User: The target is a DUF1801 domain-containing protein from a Deltaproteobacteria bacterium, and the chain shown may be only one domain of it. The binder is a nanobody of 124 residues.
Target sequence: MPPEPVVDAWLTGLNHPQEAVIAAVRQLVLTADPRVSEGLKWNAGSFRHRDWFATFRVVGPKGPGPVQLVIHRGAKPQPDAPRPDDPAGLLRWQAPDRALITFADLAAVEAHATPLQDLVRAWLDGMPRPL
Starting nanobody: QVKLEESGGGLVQAGGSLRLSCAASERISRLYFMAWFRQAPGAEREFVAVINWSGDDIYYADSVKGRFTISRDNAKVTVYLQMNNLKREDTAVYFCAVALAGTGPILESDVFYWGQGTQVTVSS

Backbone model:
Amino acid sequence: MPPEPVVDAWLTGLNHPQEAVIAAVRQLVLTADPRVSEGLKWNAGSFRHRDWFATFRVVGPKGPGPVQLVIHRGAKPQPDAPRPDDPAGLLRWQAPDRALITFADLAAVEAHATPLQDLVRAWLDGMPRPL
Amino acid sequence: QVKLEESGGGLVQAGGSLRLSCAASERISRLYFMAWFRQAPGAEREFVAVINWSGDDIYYADSVKGRFTISRDNAKVTVYLQMNNLKREDTAVYFCAVALAGTGPILESDVFYWGQGTQVTVSS
């Protein structure tokens, strides 16, 4: 739950015009469930429970891009992974095990705070258990 | 506009090695990933390997893991694919790509720039 200094450094080092939006999303995911930890993976702030399950995507072709969070189940494809309920319609599916959430501004983050945290908890419940 | 130029393809016997190179015409943001894809005759293009700018995030398709090594030289803006113990099923056109990566394998929809491709043919 406590923020990692290396993720703080990544965020400030981006000089992203929507840094406040990224920070708000980060706080919501970190506080959604005690199972969540954070670190750097795939060039970005990422979140982990057993394996990596969410990664920021905030870069476009010409520099800073839209604030997006990739929801995934790690690097190895899992085509049969369960999909959680998404009553708020946050997820745009890119693959059977990978979806994208886009945050336009702080108002959007606030409006979707509870559904985002519910989605994170449901996603974690669907993560494969280690043997 | 970034151009990607692959080289190092050719004909090689099974069990042999090749090293592919892909040079970019200008610097690519260190926030992007460089990747290799391949397309065998009659098949869909498939992901092979990806590397981030620092080289600390690397992922390989299962079919090449342990045989292929991706690396990069940021001063030359070049990515390499060392291909060892080549098999007939490795025969394909190999494409260099620049993409955003979220989680390991790169989707084609994430690719910003494609190379022209270089042919690799593995004979028995």
């Amino acid at each position: 739950m406590p923020p990692e200094p290396v993720v703080d450094a990544w965020l400030t080092g981006l000089n992203h015009p929507q840094e406040a939006v990224i920070a708000a999303v980060r706080q919501l995911v970190l506080t959604a469930d005690p199972r969540v930890s954070e670190g750097l993976k795939w060039n970005a702030g990422s979140f982990r429970h057993r394996d990596w399950f969410a990664t920021f995507r905030v870069v476009g072709p010409k520099g800073p891009g839209p604030v997006q969070l990739v929801i995934h189940r790690g690097a190895k494809p899992q085509p049969d992974a369960p999909r959680p309920d998404d009553p708020a319609g946050l997820l745009r599916w890119q693959a059977p095990d990978r979806a994208l959430i886009t945050f336009a501004d702080l108002a959007a983050v606030e409006a979707h705070a509870t559904p985002l945290q519910d989605l994170v908890r449901a996603w974690l419940d669907g993560m494969p258990r280690p043997l | 506009q970034v151009k990607l130029e692959e080289s190092g393809g050719g004909l090689v016997q099974a069990g042999g090695s090749l090293r592919l190179s892909c040079a970019a015409s200008e610097r690519i943001s260190r926030l992007y990933f460089m990747a290799w894809f391949r397309q065998a005759p009659g098949a869909e293009r498939e992901f092979v390997a990806v590397i981030n700018w620092s080289g600390d995030d690397i992922y390989y398709a299962d079919s090449v893991k342990g045989r292929f090594t991706i690396s990069r030289d940021n001063a030359k803006v070049t990515v390499y694919l060392q291909m060892n113990n080549l098999k007939r099923e490795d025969t394909a056109v190999y494409f260099c790509a620049v993409a955003l990566a979220g989680t390991g394998p790169i989707l084609e929809s994430d690719v910003f720039y494609w190379g022209q491709g270089t042919q690799v043919t593995v004979s028995s």
Which part of the target does the nanobody sit on, and how firm is the evidence?

Advisor: The site mixes strands and loops, with a small helical patch at its edge. Thr55, Phe56, Arg57, Val70, His72, Gln94, Ala95 and Arg98 of the target lie in strands; Trp42, Asn43, Val59 to Lys62, Gly74 to Pro77 and Asp97 lie in loops; Trp10, Gly13 and Leu14 are helical. So it offers greasy patches, several basic side chains and one acid. All three of the binder's CDR loops touch it. Everything here is computed, not measured: the structures are models, and each outcome is judged from them. Numbers simply count along each chain, so they don't follow an antibody scheme. The starting nanobody is the first incumbent, and each design is compared with the incumbent of its moment.

User: Start with CDR3. Is complex formation with the target favoured or disfavoured by methionine in place of Leu100?

Advisor: Favoured, by prediction, and this design becomes the incumbent. Leu100 of the binder packs on target Val59. Met100 keeps that contact and also reaches target Arg57. A longer, flexible, nonpolar side chain probably covers more of this patch.

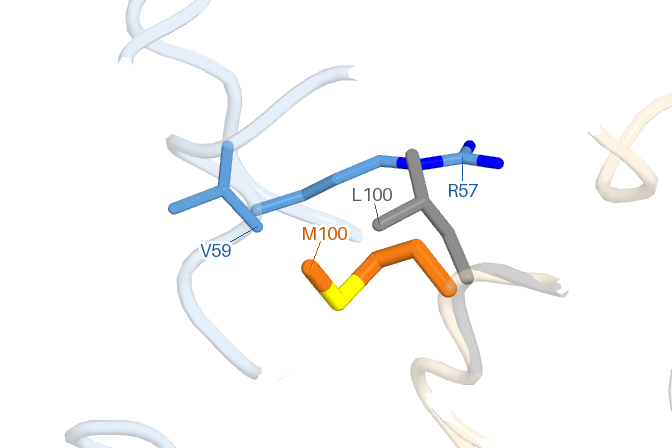
Methionine in place of Leu100, with target Arg57 and Val59; the old side chain is gray, the new one orange and the target's residues blue. Each close-up shows one of several predicted models, with close polar atoms joined by dashes; a bond that most other predictions lack is treated as absent in the text.

User: I only have budget for variants that improve binding. Does a design with four mutations qualify: tyrosine in place of Asn52, histidine in place of Gly102, phenylalanine in place of Thr103 and leucine in place of Tyr113?

Advisor: It doesn't; predicted binding goes down by a large margin, and the incumbent stays. Before the change, Asn52 in CDR2 hydrogen-bonds to target Asn43. In CDR3, the backbone of Gly102 hydrogen-bonds to target Thr55, Thr103 packs on Val70 and His72, and Tyr113 only grazes Pro61. Afterwards the model can't place any of the four new residues reliably against the target. Three of them are bulkier than what they replace, which may be hard to fit, but the design can't say which mutation does the harm.

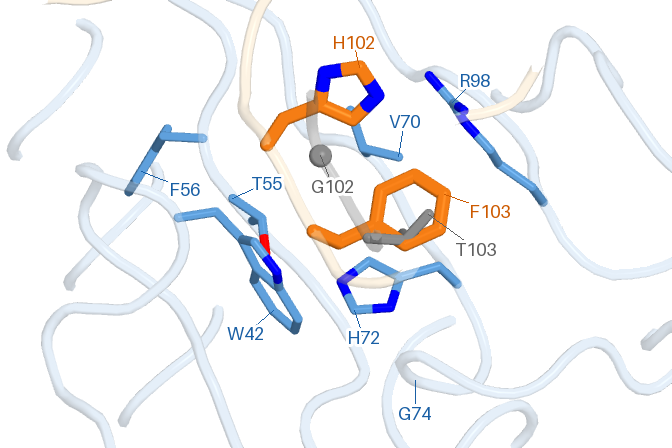
Phenylalanine in place of Thr103 and histidine in place of Gly102, near target Trp42, Thr55, Val70, His72 and Arg98.

User: Where does the variant with arginine in place of Pro105 stand relative to the incumbent in terms of binding the target?

Advisor: Ahead of it, according to the prediction, so it takes over as the incumbent. Pro105, in CDR3, packs on target Ala75 and Pro77. Arg105 keeps both contacts, and its side chain adds a hydrogen bond to the backbone of Ala75 and a salt bridge with Asp97. Its own backbone also hydrogen-bonds to target Arg98. The likely gain is a positive charge meeting the target's acid, which proline can't supply.

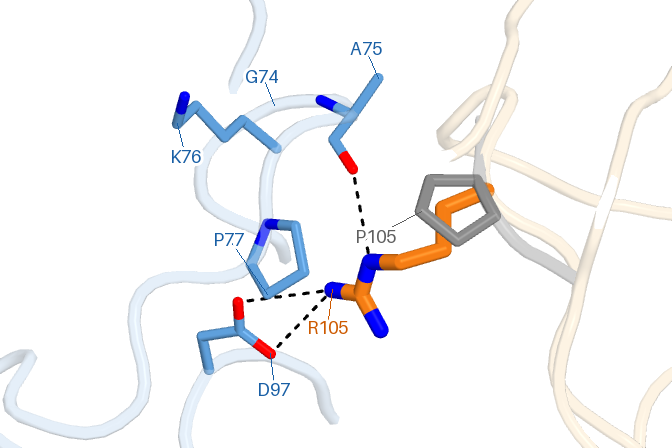
Arginine in place of Pro105, near target Ala75, Lys76, Pro77 and Asp97.

User: If tyrosine in place of Phe33 and arginine in place of Gly102 went into the binder together, would the complex with the target be more or less stable?

Advisor: Less stable, and by a wide margin in the prediction; the incumbent stays. Phe33, in CDR1, packs on target Trp42 and Asn43, while Tyr33 keeps only Trp42. The backbone of Gly102 hydrogen-bonds to Thr55 and His72. With Arg102 the His72 bond is gone, and although the new side chain packs on Arg57 and Val70 and bonds to the backbone of Val59, it sits close to the like charge of target Arg57. CDR1 loosens too: the Arg30 backbone bond to Asn43 disappears, and Leu31 and Tyr32 both leave Val59. Repulsion between the two arginines may contribute, but the mutations aren't separated.

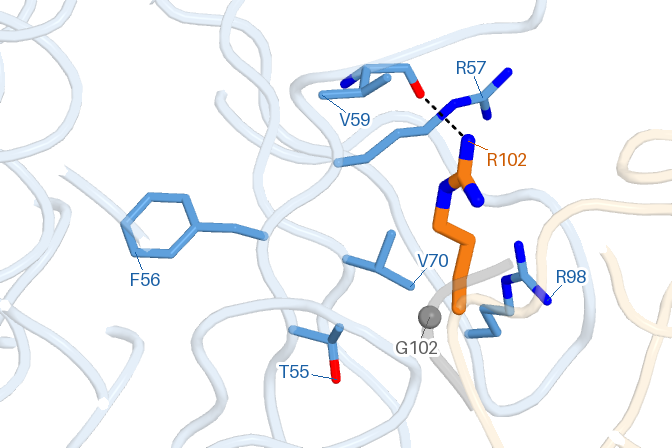
Arginine in place of Gly102, near target Thr55, Arg57, Val59 and Val70.

User: What's the binding outcome of alanine in place of Asp110?

Advisor: A large reduction, as predicted, so the incumbent is unchanged. Asp110, in CDR3, forms salt bridges with two target arginines, Arg57 and Arg98. Alanine has no charge to offer them, and the model no longer places the residue with confidence. As the only mutation in the design, it suggests that the acid matters a great deal here.

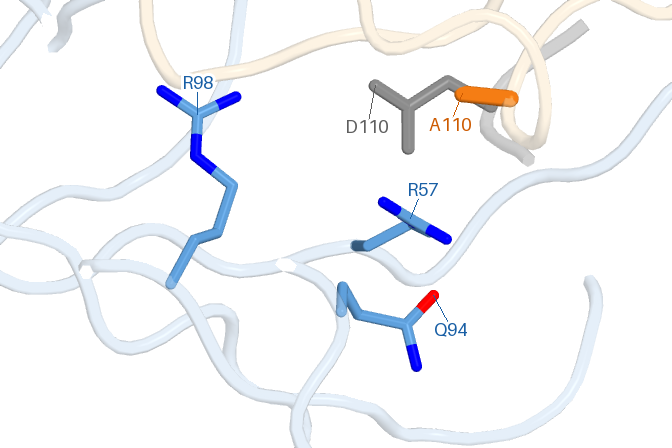
Alanine in place of Asp110, near target Arg57, Gln94 and Arg98.

User: Is the variant with arginine in place of Ser109 worse at binding than the incumbent?

Advisor: Yes, worse by prediction, and the incumbent stays. Ser109, in CDR3, hydrogen-bonds to target Gln94. Arg109 only packs against that residue. Elsewhere, the binder's Arg105 now lies close to the like charge of target Arg98, and Tyr32 loses Val59. A small polar residue appears to suit Gln94 better than a long, charged one.

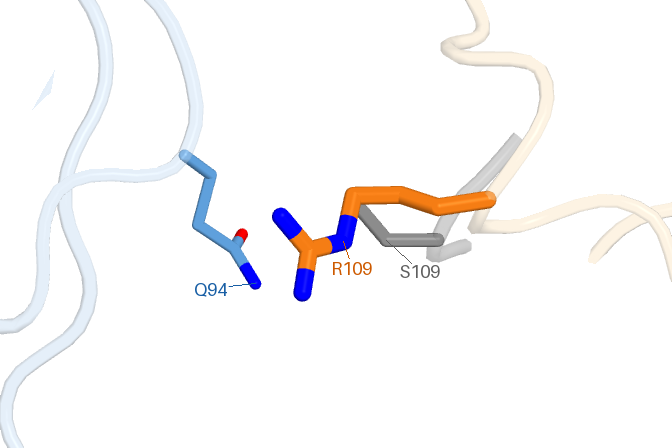
Arginine in place of Ser109, beside target Gln94.

User: Is complex formation with the target favoured or disfavoured by serine in place of Tyr113?

Advisor: Neither; predicted formation is essentially unaffected, and the incumbent is kept. Tyr113, near the end of CDR3, hydrogen-bonds to the backbone of target Pro61. Ser113 makes no lasting contact with the target. Losing the bond at so little cost suggests that it adds little to begin with.

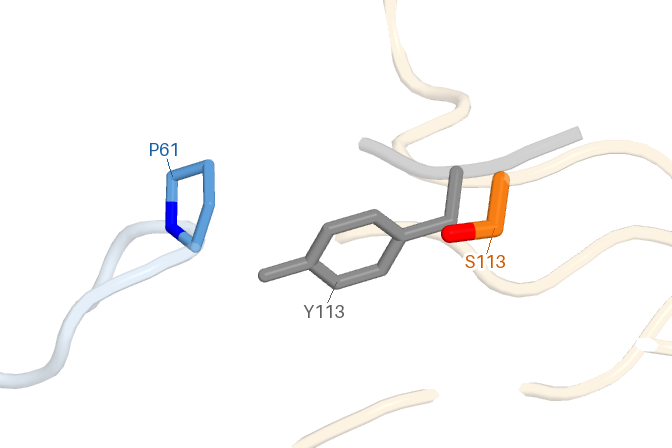
Serine in place of Tyr113, near target Pro61.

User: I'm still paying only for improvements. Does the design with isoleucine in place of Tyr32, lysine in place of Arg105, serine in place of Leu107 and glutamate in place of Asp110 qualify?

Advisor: It doesn't; predicted binding drops sharply, and the incumbent stays. Tyr32 packs on target Val59, Gly60 and Pro61 and hydrogen-bonds to the backbone of the last two; Ile32 keeps only the packing on Pro61. Lys105 retains the backbone bond to Arg98 but loses the salt bridge with Asp97 and everything else Arg105 has at Ala75 and Pro77. Leu107 packs on Gln94 and Arg98, whereas Ser107 has no steady contact. Glu110 does keep both salt bridges, with Arg57 and Arg98. The backbone of Gly102 loses its bonds to Thr55 and His72, while that of Ser29 gains one to Pro61. Lost contacts at several positions probably add up, but their shares can't be told apart.

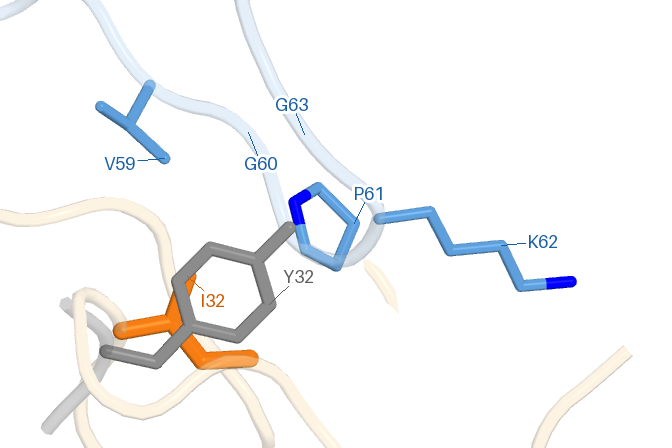
Isoleucine in place of Tyr32, near target Val59, Gly60 and Pro61.

User: And leucine in place of Ile58: where does that variant stand relative to the incumbent in binding the target?

Advisor: Level with it in the prediction, so nothing is carried forward. Ile58, in CDR2, only brushes target Trp42, and Leu58 does the same. The two side chains are alike in size and greasiness, so the small effect is unsurprising.

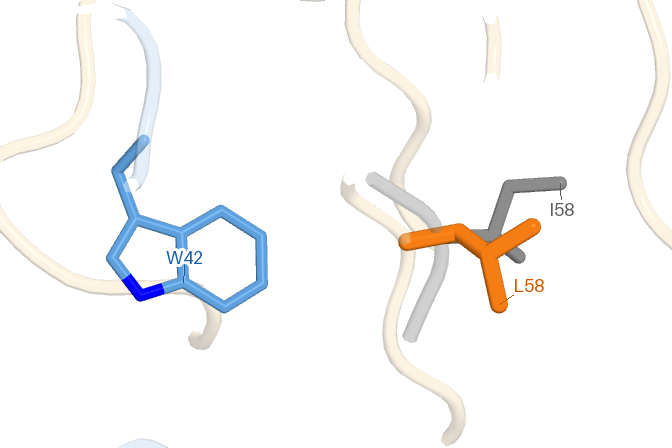
Leucine in place of Ile58, near target Trp42.

User: If phenylalanine in place of Tyr59 went into the binder, would the complex with the target be more or less stable?

Advisor: About equally stable, by prediction, and the incumbent remains. Tyr59, also in CDR2, packs on target Trp42 and Ala75; Phe59 keeps Ala75 but not Trp42. The aromatic ring is retained, and the hydroxyl it lacks has no hydrogen bond to the target in the incumbent, so it is probably dispensable.

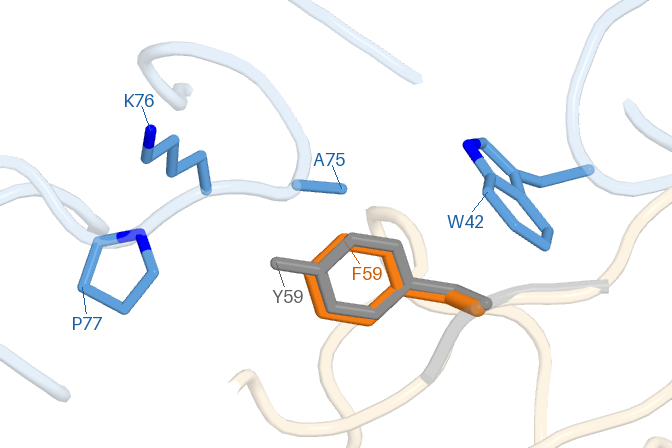
Phenylalanine in place of Tyr59, near target Trp42, Ala75, Lys76 and Pro77.

User: What's the binding outcome of histidine in place of Asp57?

Advisor: A large predicted reduction; the incumbent holds. Asp57, in CDR2, forms a salt bridge with target Lys41, hydrogen-bonds to the backbone of Trp42 and packs on that residue. His57 still packs on Trp42 and bonds to its side chain, but the link to Lys41 is gone. In CDR3, the backbone of Gly102 also loses its bond to His72. These losses point the right way, though they don't fully explain so big a drop.

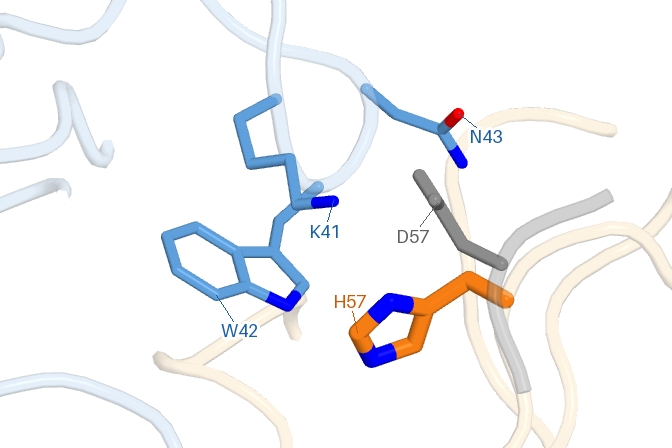
Histidine in place of Asp57, near target Lys41, Trp42 and Asn43.

User: Is the variant with arginine in place of Leu31 and leucine in place of Tyr32 worse at binding than the incumbent?

Advisor: No, it's better in the prediction, and it becomes the incumbent. Leu31, in CDR1, packs on target Leu14 and Val59. Arg31 keeps both and adds a hydrogen bond to the backbone of Gly13. Next door, Leu32 packs on Pro61 but gives up Tyr32's contacts with Val59 and Gly60 and its backbone bonds. Met100 also leaves Val59, while Val50 gains Trp42 and Thr103 gains Gly74. Arginine's length and polar end plausibly help at position 31, but the pair is tested only together.

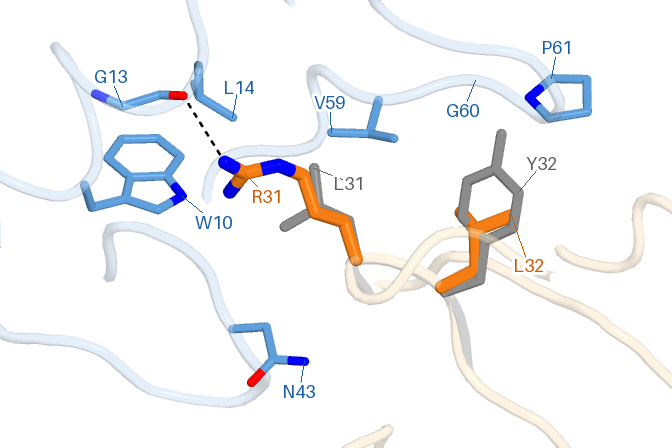
Leucine in place of Tyr32 and arginine in place of Leu31, near target Gly13, Leu14, Val59, Gly60 and Pro61.

User: Is complex formation with the target favoured or disfavoured by aspartate in place of Gly102?

Advisor: Disfavoured, by prediction, so the incumbent stays. The backbone of Gly102 bonds to target Thr55 and His72. Asp102 keeps the first bond and loses the second, yet it packs on Thr55 and Val70 and forms a salt bridge with Arg57. The backbone of Thr103 also gains a bond to that of Ala75. On contacts alone this looks like a gain, so they don't explain the result.

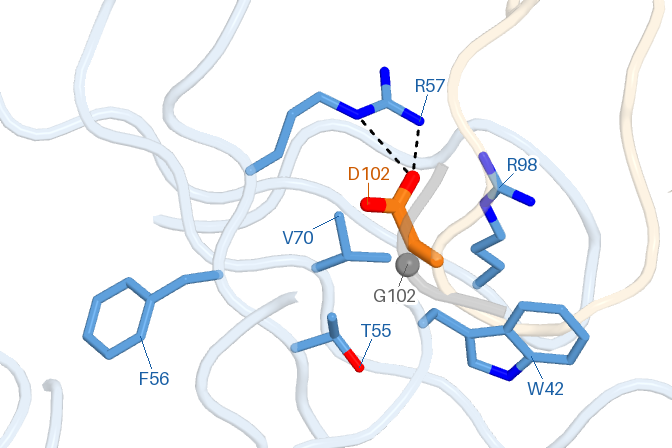
Aspartate in place of Gly102, near target Thr55, Arg57 and Val70.

User: Does this one qualify as an improvement in binding: aspartate in place of Asn52, asparagine in place of Asp57, asparagine in place of Met100 and aspartate in place of Gly102, all in one design?

Advisor: It qualifies; predicted binding goes up, and this is the new incumbent. Asp52 keeps the hydrogen bond to target Asn43. Asn57 gives up the salt bridge with Lys41 and the bond to the backbone of Trp42, but still packs on Trp42 and now bonds to Asn43. Met100 by this stage only grazes Phe56, Arg57 and Val59, whereas Asn100 packs on Arg57 and bonds to the backbone of Val59. Asp102 again pairs with Arg57 and packs on Thr55 and Val70, and Leu32 regains Val59. Polar side chains at 57 and 100 may help, but no single mutation can take the credit.

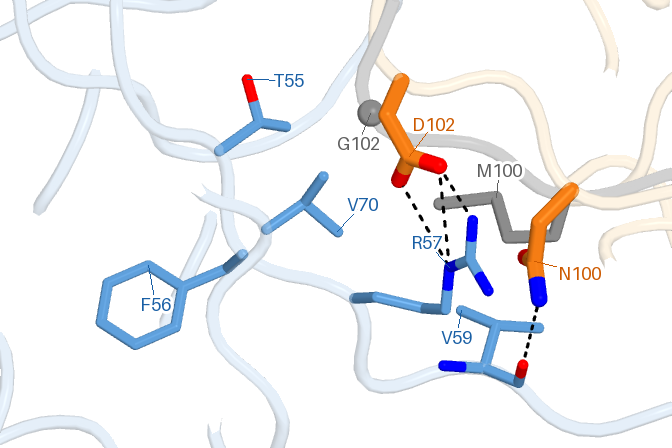
Aspartate in place of Gly102 and asparagine in place of Met100, near target Thr55, Arg57, Val59 and Val70.

User: Where does the variant with glutamate in place of Asn100, tyrosine in place of Asp102, arginine in place of Gly104 and isoleucine in place of Phe112 stand relative to the incumbent?

Advisor: Far behind it, according to the prediction, so the incumbent stays. Glu100 forms a salt bridge with target Arg57 but loses Asn100's bond to the backbone of Val59. Tyr102 packs on Thr55, Arg57 and Val70, without Asp102's salt bridge. Arg104 packs on Ala75, where Gly104 merely grazes Trp42, and Ile112 keeps Pro61 but not Gly60. Tyr59 gains a bond to Lys41. In CDR1, however, Arg31 loses Gly13 and Leu14, and Leu32 loses Val59. That loosening may matter, though its cause can't be assigned to one mutation.

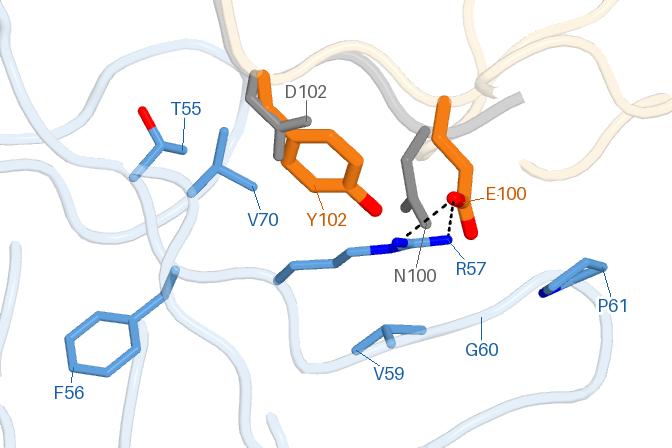
Tyrosine in place of Asp102 and glutamate in place of Asn100, near target Thr55, Arg57, Val59 and Val70.

User: Which design is the overall best, then?

Advisor: It is the incumbent carrying Arg31, Leu32, Asp52, Asn57, Asn100, Asp102 and Arg105, predicted to bind far better than the starting nanobody. Whether it really binds is unknown.
Final nanobody: QVKLEESGGGLVQAGGSLRLSCAASERISRRLFMAWFRQAPGAEREFVAVIDWSGDNIYYADSVKGRFTISRDNAKVTVYLQMNNLKREDTAVYFCAVANADTGRILESDVFYWGQGTQVTVSS

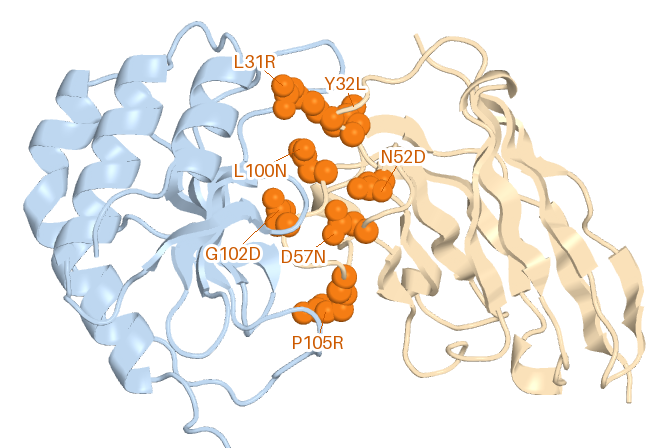
The whole final complex, with the target pale blue, the binder pale orange and the side chains that differ from the start as orange spheres.

User: So what does this target want from a binder?

Advisor: Above all, the predictions favor acid against its paired arginines, Arg57 and Arg98. Asp110 is the clearest case, since alanine there costs a great deal; glutamate keeps the bridges but appears only in a failing group. At position 105 they favor arginine, which reaches target Asp97 and Ala75; lysine loses those contacts in a mixed design. At 109, a small polar serine suits Gln94 better than arginine does.

Around Trp42 and Asn43, position 57 accepts aspartate, or asparagine within the final combination, but not histidine. Phe33, Leu107 and Phe112 supply greasy contacts, though they are altered only alongside other mutations. Arg31 with Leu32 works as a pair.

Positions 100 and 102 depend on their surroundings. Methionine improves on leucine at 100, and asparagine later succeeds there in a group. Aspartate at 102 is unfavorable alone but part of the best design, while histidine, arginine and tyrosine there appear only in groups that fall far behind. Positions 58, 59 and 113 tolerate the single changes tried, so they offer little leverage. What to avoid is removing the acid at 110, placing positive charge beside the target's arginines, and crediting one mutation with the result of a group.